The target is a bacterial helix-turn-helix transcriptional regulator: MVATEERAHGRAVTEVFELLGKRWQLRIIWELRTGAATFRELQQRCDGVSPSVLAARLQELRDAAIIEHDDGYRLTAAGDDLLTVYQPISDWTRKWRSPEP

The starting design is a 94-residue minibinder: HKMTVLEKIKEKFGDEFDGLYEDLKEDFYNEYKKNGLTDEKEIDKKFRYDFLVFLYQFIFDYNKDDSDILSAEEREKLLKDIDEEMEEAKKELQ

Predicted starting complex, target first:
Amino acid sequence: MVATEERAHGRAVTEVFELLGKRWQLRIIWELRTGAATFRELQQRCDGVSPSVLAARLQELRDAAIIEHDDGYRLTAAGDDLLTVYQPISDWTRKWRSPEP
Amino acid sequence: HKMTVLEKIKEKFGDEFDGLYEDLKEDFYNEYKKNGLTDEKEIDKKFRYDFLVFLYQFIFDYNKDDSDILSAEEREKLLKDIDEEMEEAKKELQ
């Protein structure tokens, strides 16, 4: 009933945070904001990522329907939607790291 | 007939690797065409070499995160096999 649906939604939100909390996930989504990129372009933009790690991250994002590959890796509509949360997080971080009264 | 490194990798990693292979193939082929290479035989030879270079790095860094698909021994054998195929592919490009 309603309480069960609220717990299921809470677990889904937790799963999304766990997905996005893996290293490189948010960076990959960010680097795709301006358009499609090949695997090699993403490697360059995500300096320091190994090919096996990048491959795993991309597969996880594809499995979650956040990205697709069609003439390069690109954000889906869901991925574009997800970008909208970056500005609020950035705004919150600026205030959090800024100790002024 | 001796299995290629690609056949060994597909057997070991399964369907998820097939998706990566197809993504990379499309990326490389599109890049070659943008750079003016249109002969399909030359494209195929260049891709074979370029993909083996990618595969070497992929296997070299394989155990850095959290997978048990390859033992250290299997990893070293694959790296050696990749090196051998890479040398053959390089000769075909010359």

The target's site combines a nonpolar patch (Phe39, Pro51, Ala55) with polar and charged neighbors, including Arg62, His69 and Tyr73. The binder's second helix lays Leu20 and Leu24 on the patch and brings Asp23, Glu26 and Asp27 to the target's His69. Its third helix adds Phe54 and Phe58. All structures and outcomes here are computed, and none has been tested experimentally.

Each binder mutant is built on the running best, initially the starting design, and compared with it.

What does E26K do in the second helix? It is predicted to destabilize the complex. Lysine still rests against the target's His69, but loses glutamate's hydrogen bonds to that residue and the Asp71 backbone. Those bonds apparently outweigh any benefit of a positive charge near the target's Asp70 and Asp71.

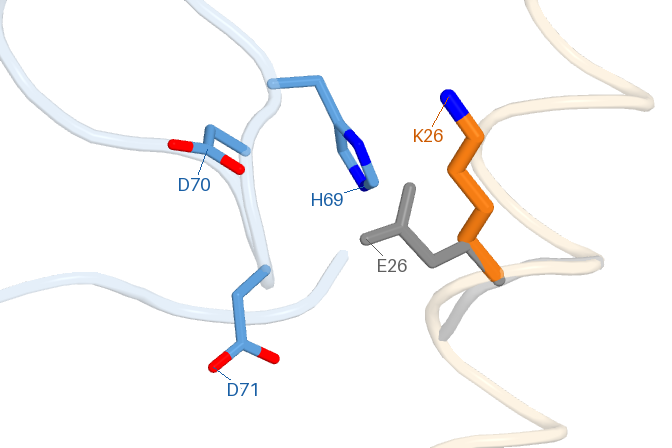
E26K, with the old side chain gray, the new one orange, and target residues His69, Asp70 and Asp71 blue. Here and below, any dashes link polar atoms that lie close in one sampled model; some don't hold up in repeat predictions, and the text doesn't count them.

How does E16L fare, earlier in the same helix? Predicted binding is stronger, and this becomes the running best. Glutamate sat near the target's acidic Asp63, whereas leucine lies against its Ala55 and Ala56. Removing repulsion and covering nonpolar surface probably both help, although the binder's Leu20 and Phe54 give up some packing.

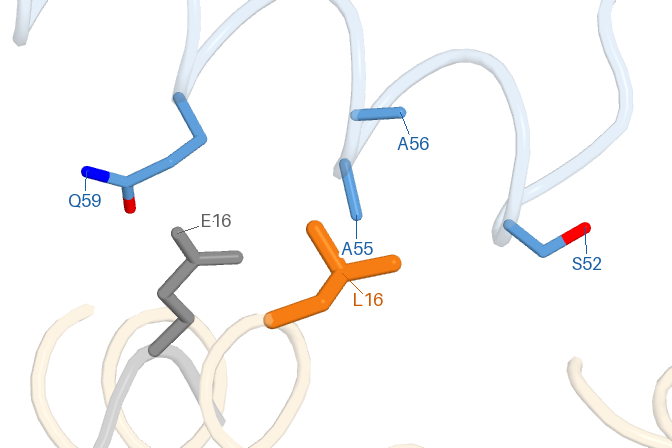
E16L beside target residues Ser52, Ala55, Ala56 and Gln59.

What follows from G19N+N63D+D66E? The calculation favors this mutant, and all three mutations carry forward. None of the old residues had a lasting contact. Now Asn19 in the second helix hydrogen-bonds to the target's Gln59, while binder loop residues Asp63 and Glu66 meet the target's Val53. Glu66, longer than aspartate, also forms a salt bridge with the target's Arg57. Their individual contributions cannot be separated.

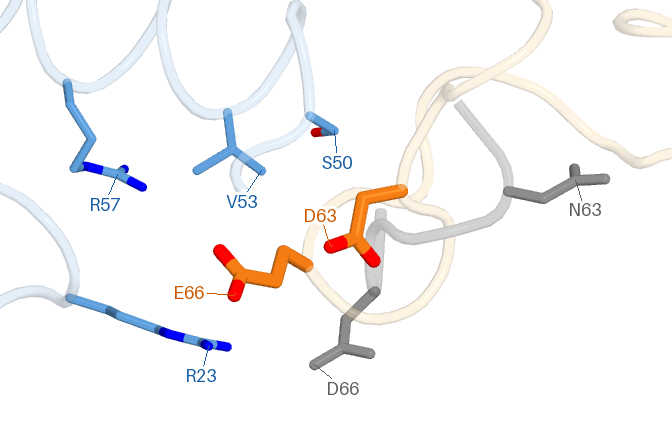
N63D+D66E with target residues Arg23, Ser50, Val53 and Arg57.

What about S67F in the loop? Predicted affinity is essentially unchanged, so serine stays. Phenylalanine reaches the target's Ser52 and Ala56, where serine had no consistent partner. Added contact alone does not guarantee a gain.

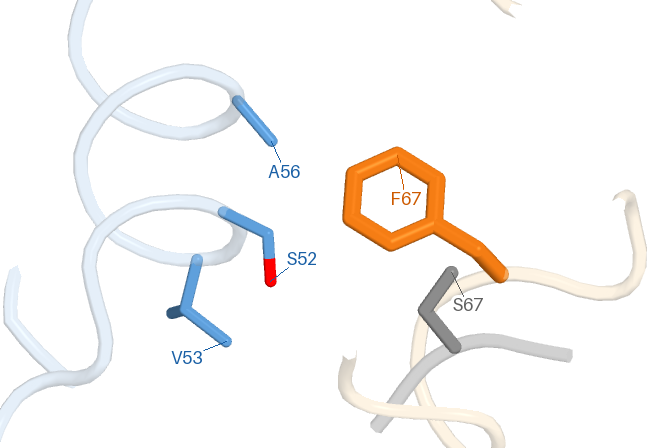
S67F near target residues Ser52, Val53 and Ala56.

Where does D15K+L37I+Q57E lead? It is predicted to stabilize the complex and becomes the running best. Lys15 replaces an unengaged aspartate in the second helix and pairs with the target's Asp63. In the third helix, Gln57 only grazed the target's Gln43 and Pro51; Glu57 hydrogen-bonds to the former and lies against the latter. Loop position 37 stays out of contact. The new polar pairings are plausible causes, but neither is tested alone.

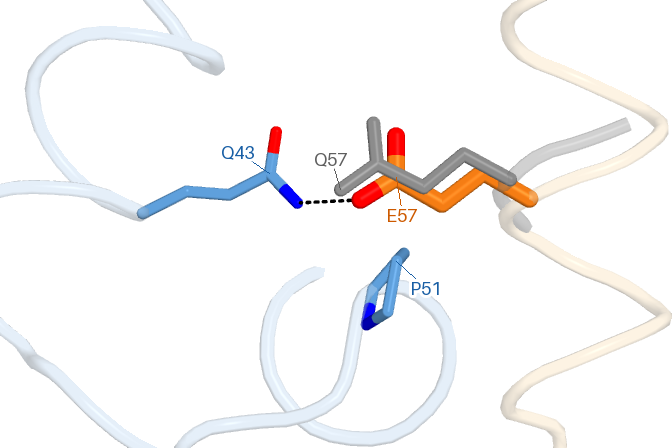
Q57E with target residues Gln43 and Pro51.

How does K15P+F58W+E66H compare? The predicted loss is large. Trp58 keeps phenylalanine's contacts with the target's Pro51 and Ser52 and adds Ala55, but Pro15 and His66 forfeit the salt bridges to the target's Asp63 and Arg57. Losing those charge pairs may outweigh the extra packing, and proline could also disturb the second helix.

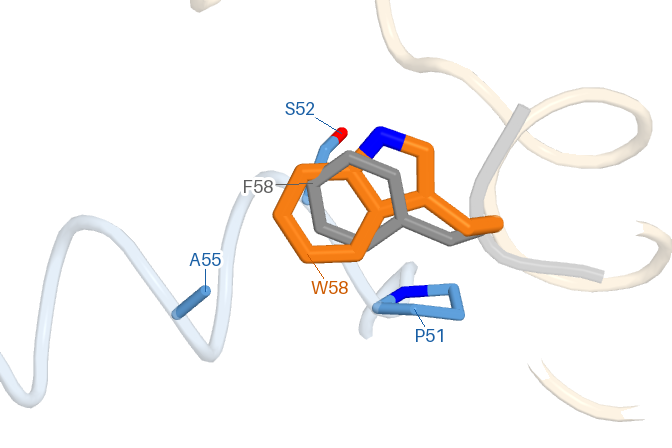
F58W alongside target residues Pro51, Ser52 and Ala55.

What happens with L20F+L24Q+F28H, all in the second helix? Predicted affinity decreases. Phe20 and Gln24 still touch the target's Phe39, as the leucines did, and Gln24 adds a hydrogen bond to its Tyr73. His28 loses a marginal contact with the target's Arg40. Meanwhile, the binder's Asp27 switches its hydrogen bond from the target's Phe39 backbone to that of Gly72, suggesting that the helix sits less well.

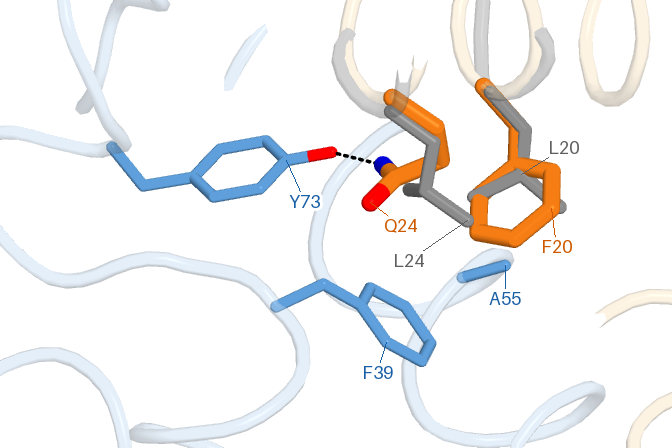
L20F+L24Q with target residues Phe39, Ala55 and Tyr73.

What is the effect of F54Y in the third helix? The calculation strongly disfavors it. Phenylalanine lay against the target's Phe39 and Pro51; tyrosine leaves both to touch and hydrogen-bond with its Arg40. With only a hydroxyl added, the likely lesson is that this polar contact cannot replace the nonpolar packing.

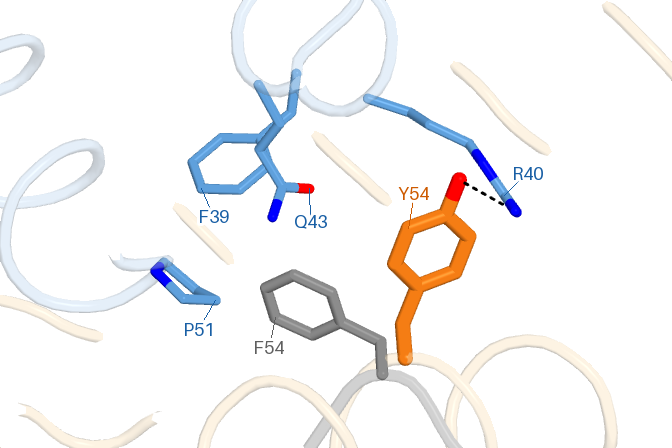
F54Y among target residues Phe39, Arg40, Gln43 and Pro51.

How does the complex respond to L20S+E26K+E66N? Predicted binding is far weaker, and the binder cannot be placed reliably, so its new contacts are unknown. The old residues supplied packing against the target's Phe39 and Ala55, hydrogen bonds to its His69 and Asp71, and a salt bridge to its Arg57. E26K was already disfavored alone in the starting design, but its share here is uncertain.

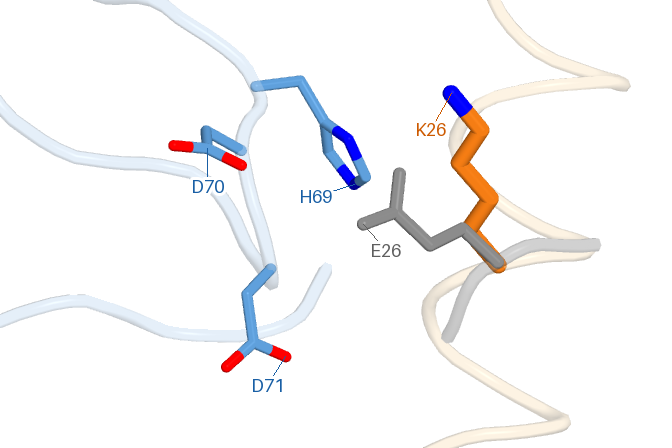
E26K shown with target residues His69, Asp70 and Asp71.

What comes of F54N+E57Y+D61H in the third helix? It is predicted to destabilize the complex greatly. The small, polar Asn54 abandons the target's Phe39 and Pro51, and Tyr57 lacks glutamate's hydrogen bond to its Gln43. His61 meets the target's Pro51 more fully than aspartate did, apparently too little to compensate.

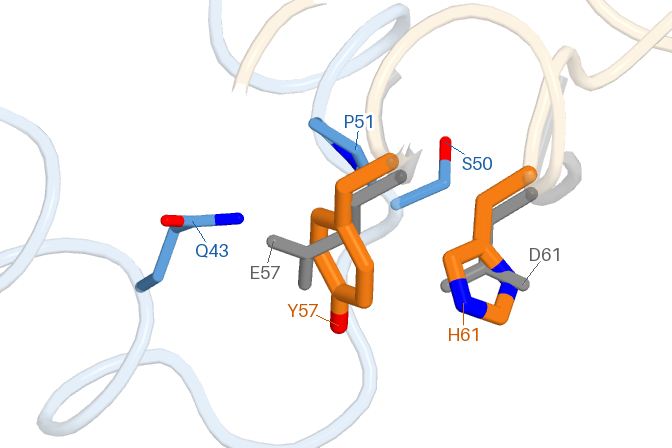
E57Y+D61H near target residues Gln43, Ser50 and Pro51.

And E26D+E57I+E66N? Predicted affinity falls sharply. Asp26 keeps the charge but seems too short for glutamate's hydrogen bonds to the target's His69 and Asp71. Ile57 still touches the target's Pro51, yet its side chain cannot hydrogen-bond to Gln43. Asn66 lets go of the target's Val53 and Arg57. Polar links thus vanish in three separate places.

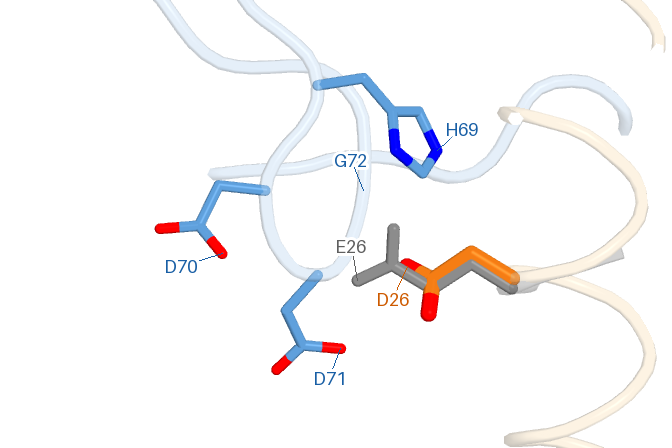
E26D beside target residues His69, Asp70, Asp71 and Gly72.

What does the calculation make of N19R+F54Y+E57K? It predicts a large loss. Arg19 trades asparagine's hydrogen bond to the target's Gln59 for a salt bridge to its Asp63, but sits near the target's positive Arg62, and the binder's Lys15 loses its own bridge. Tyr54 keeps the target's Phe39 and bonds to its Gln43 while leaving Pro51; Lys57 gives up glutamate's bond to that same Gln43. The new pairings seem largely to replace existing ones.

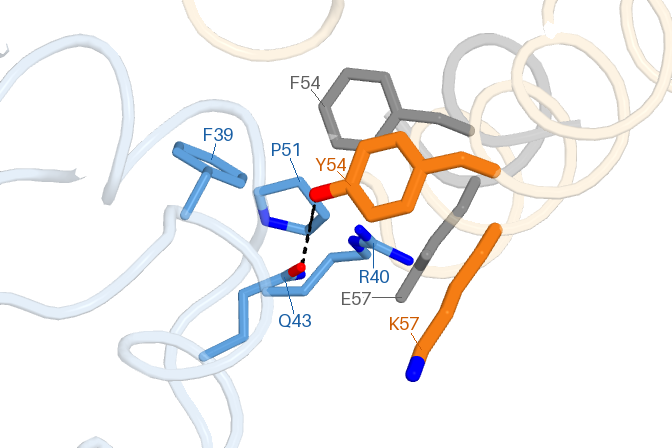
F54Y+E57K with target residues Phe39, Arg40, Gln43 and Pro51.

How does L16Y+D23H+E26N perform in the second helix? It is heavily disfavored by the calculation, with no trustworthy bound arrangement. Asp23 had formed a salt bridge with the target's Arg62 and hydrogen bonds with its His69 and Tyr73, a network that mostly neutral histidine is unlikely to reproduce. Disturbing Leu16's packing and Glu26's hydrogen bonds may also contribute.

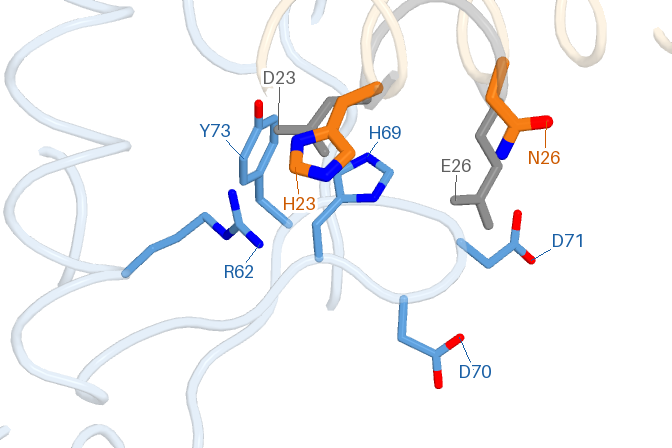
D23H+E26N with target residues Arg62, His69, Asp71 and Tyr73.

What results from L16G+L20M+E66F? Predicted binding weakens greatly. Leu16 covered the target's Ala55, Ala56 and Gln59, whereas glycine only brushes Gln59 and may loosen the helix. Met20 retains leucine's partners. Phe66 stays against the target's Val53 but has no charge to pair with its Arg57. The contacts point toward binder positions 16 and 66 without isolating either.

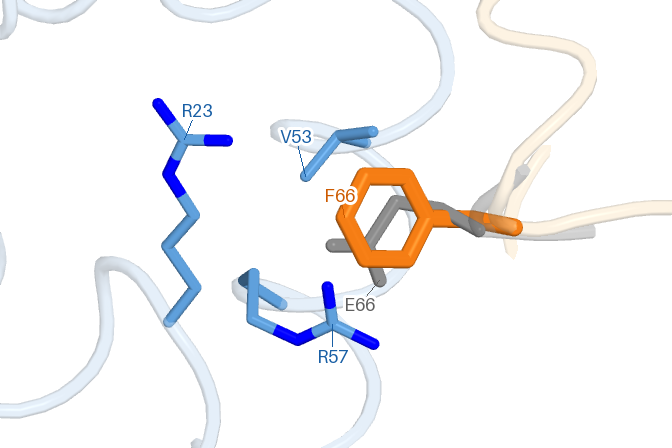
E66F near target residues Arg23, Val53 and Arg57.

Where does K15R+N19P+Y62L stand? It brings a predicted loss. Arg15, though still positive, does not keep lysine's bridge to the target's Asp63. Pro19 touches the target's Gln59 without asparagine's hydrogen bond, and loop position 62 only skims its Ser52 before and after. The binder's Glu66 also loses its salt bridge, perhaps reflecting a wider shift.

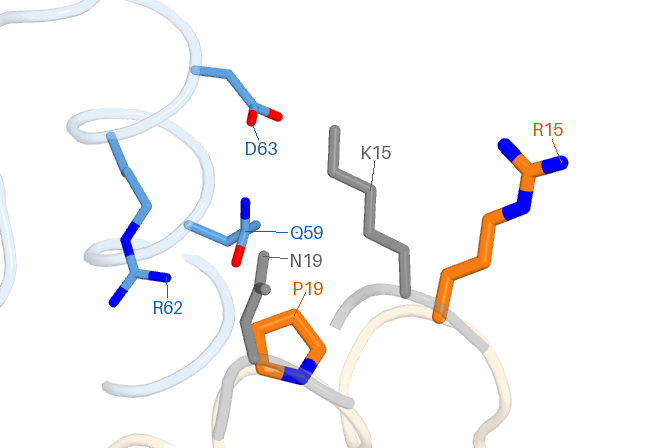
K15R+N19P beside target residues Gln59, Arg62 and Asp63.

What does N19G+L20A+D23E do to the complex? Predicted affinity drops steeply, and the binder's placement is too uncertain to assign contacts. Glycine removes the amide that bonded to the target's Gln59, and alanine offers less than leucine to its Phe39 and Ala55. Glu23 preserves the charge, but its extra length may fit poorly among the target's Arg62, His69 and Tyr73.

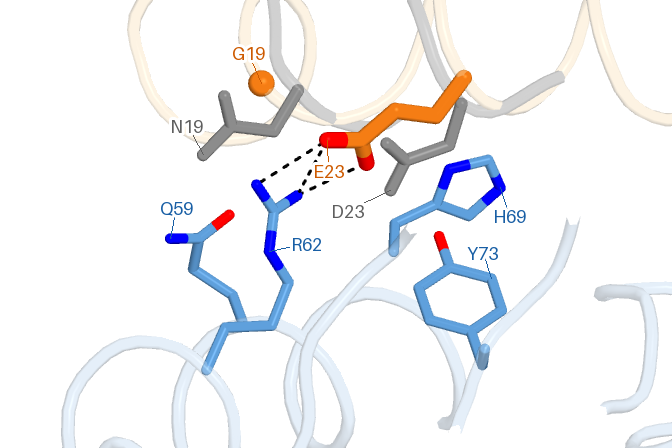
N19G+D23E with target residues Gln59, Arg62, His69 and Tyr73.

How does L16M+D27Y+E66L turn out? It is predicted to destabilize the complex severely, leaving no dependable model of the interface. Asp27 had nestled against the target's Thr38 and hydrogen-bonded to its Phe39 backbone and His69, where bulky tyrosine may not fit. Leu66 cannot form a salt bridge, and Met16 may pack differently from leucine, so the cause remains unresolved.

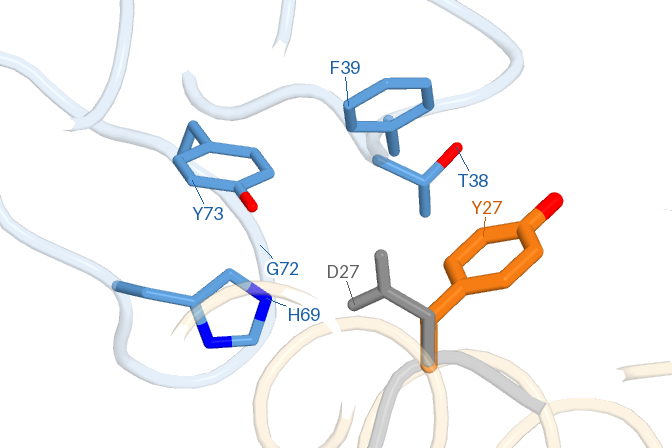
D27Y overlaid on the running best's pose, with target residues Thr38, Phe39, His69, Gly72 and Tyr73.

The best design overall carries D15K+E16L+G19N+L37I+Q57E+N63D+D66E. Its interface is modelled with confidence, and its predicted binding is far stronger than that of the starting design.

Its sequence is: HKMTVLEKIKEKFGKLFDNLYEDLKEDFYNEYKKNGITDEKEIDKKFRYDFLVFLYEFIFDYDKDESDILSAEEREKLLKDIDEEMEEAKKELQ

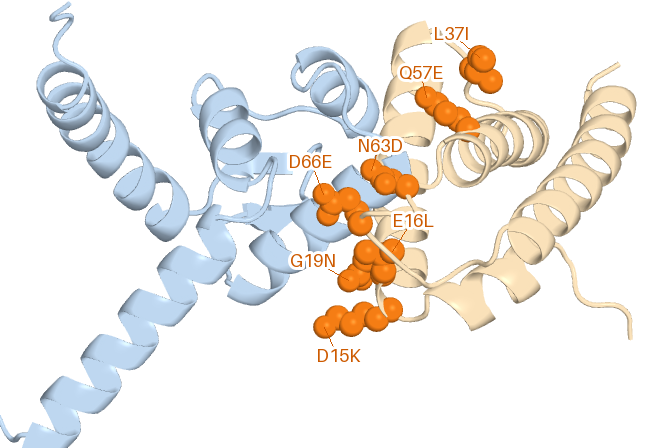
The whole final complex, with the target pale blue, the binder pale orange, and side chains that differ from the start as orange spheres.

Against this target, the predictions favor a nonpolar center. The binder's Leu16, Leu20, Leu24, Phe54 and Phe58 cover the target's Phe39, Pro51, Ala55 and Ala56. Single mutations give the clearest evidence, supporting leucine over glutamate at position 16 and phenylalanine over tyrosine at 54.

Around that center, they favor polar side chains of suitable length and charge. The binder's acidic Asp23, Glu26 and Asp27 gather around the target's His69, while its Asn19 and Glu57 hydrogen-bond to the target's Gln59 and Gln43. Salt bridges join the binder's Lys15, Asp23 and Glu66 to the target's Asp63, Arg62 and Arg57, respectively. Except for Glu26, these preferences are inferred from combined mutations.

The calculation disfavors mutants that shrink the central side chains or make them polar, put proline in the second helix, or give up established hydrogen bonds and salt bridges, even when the replacement keeps the same charge.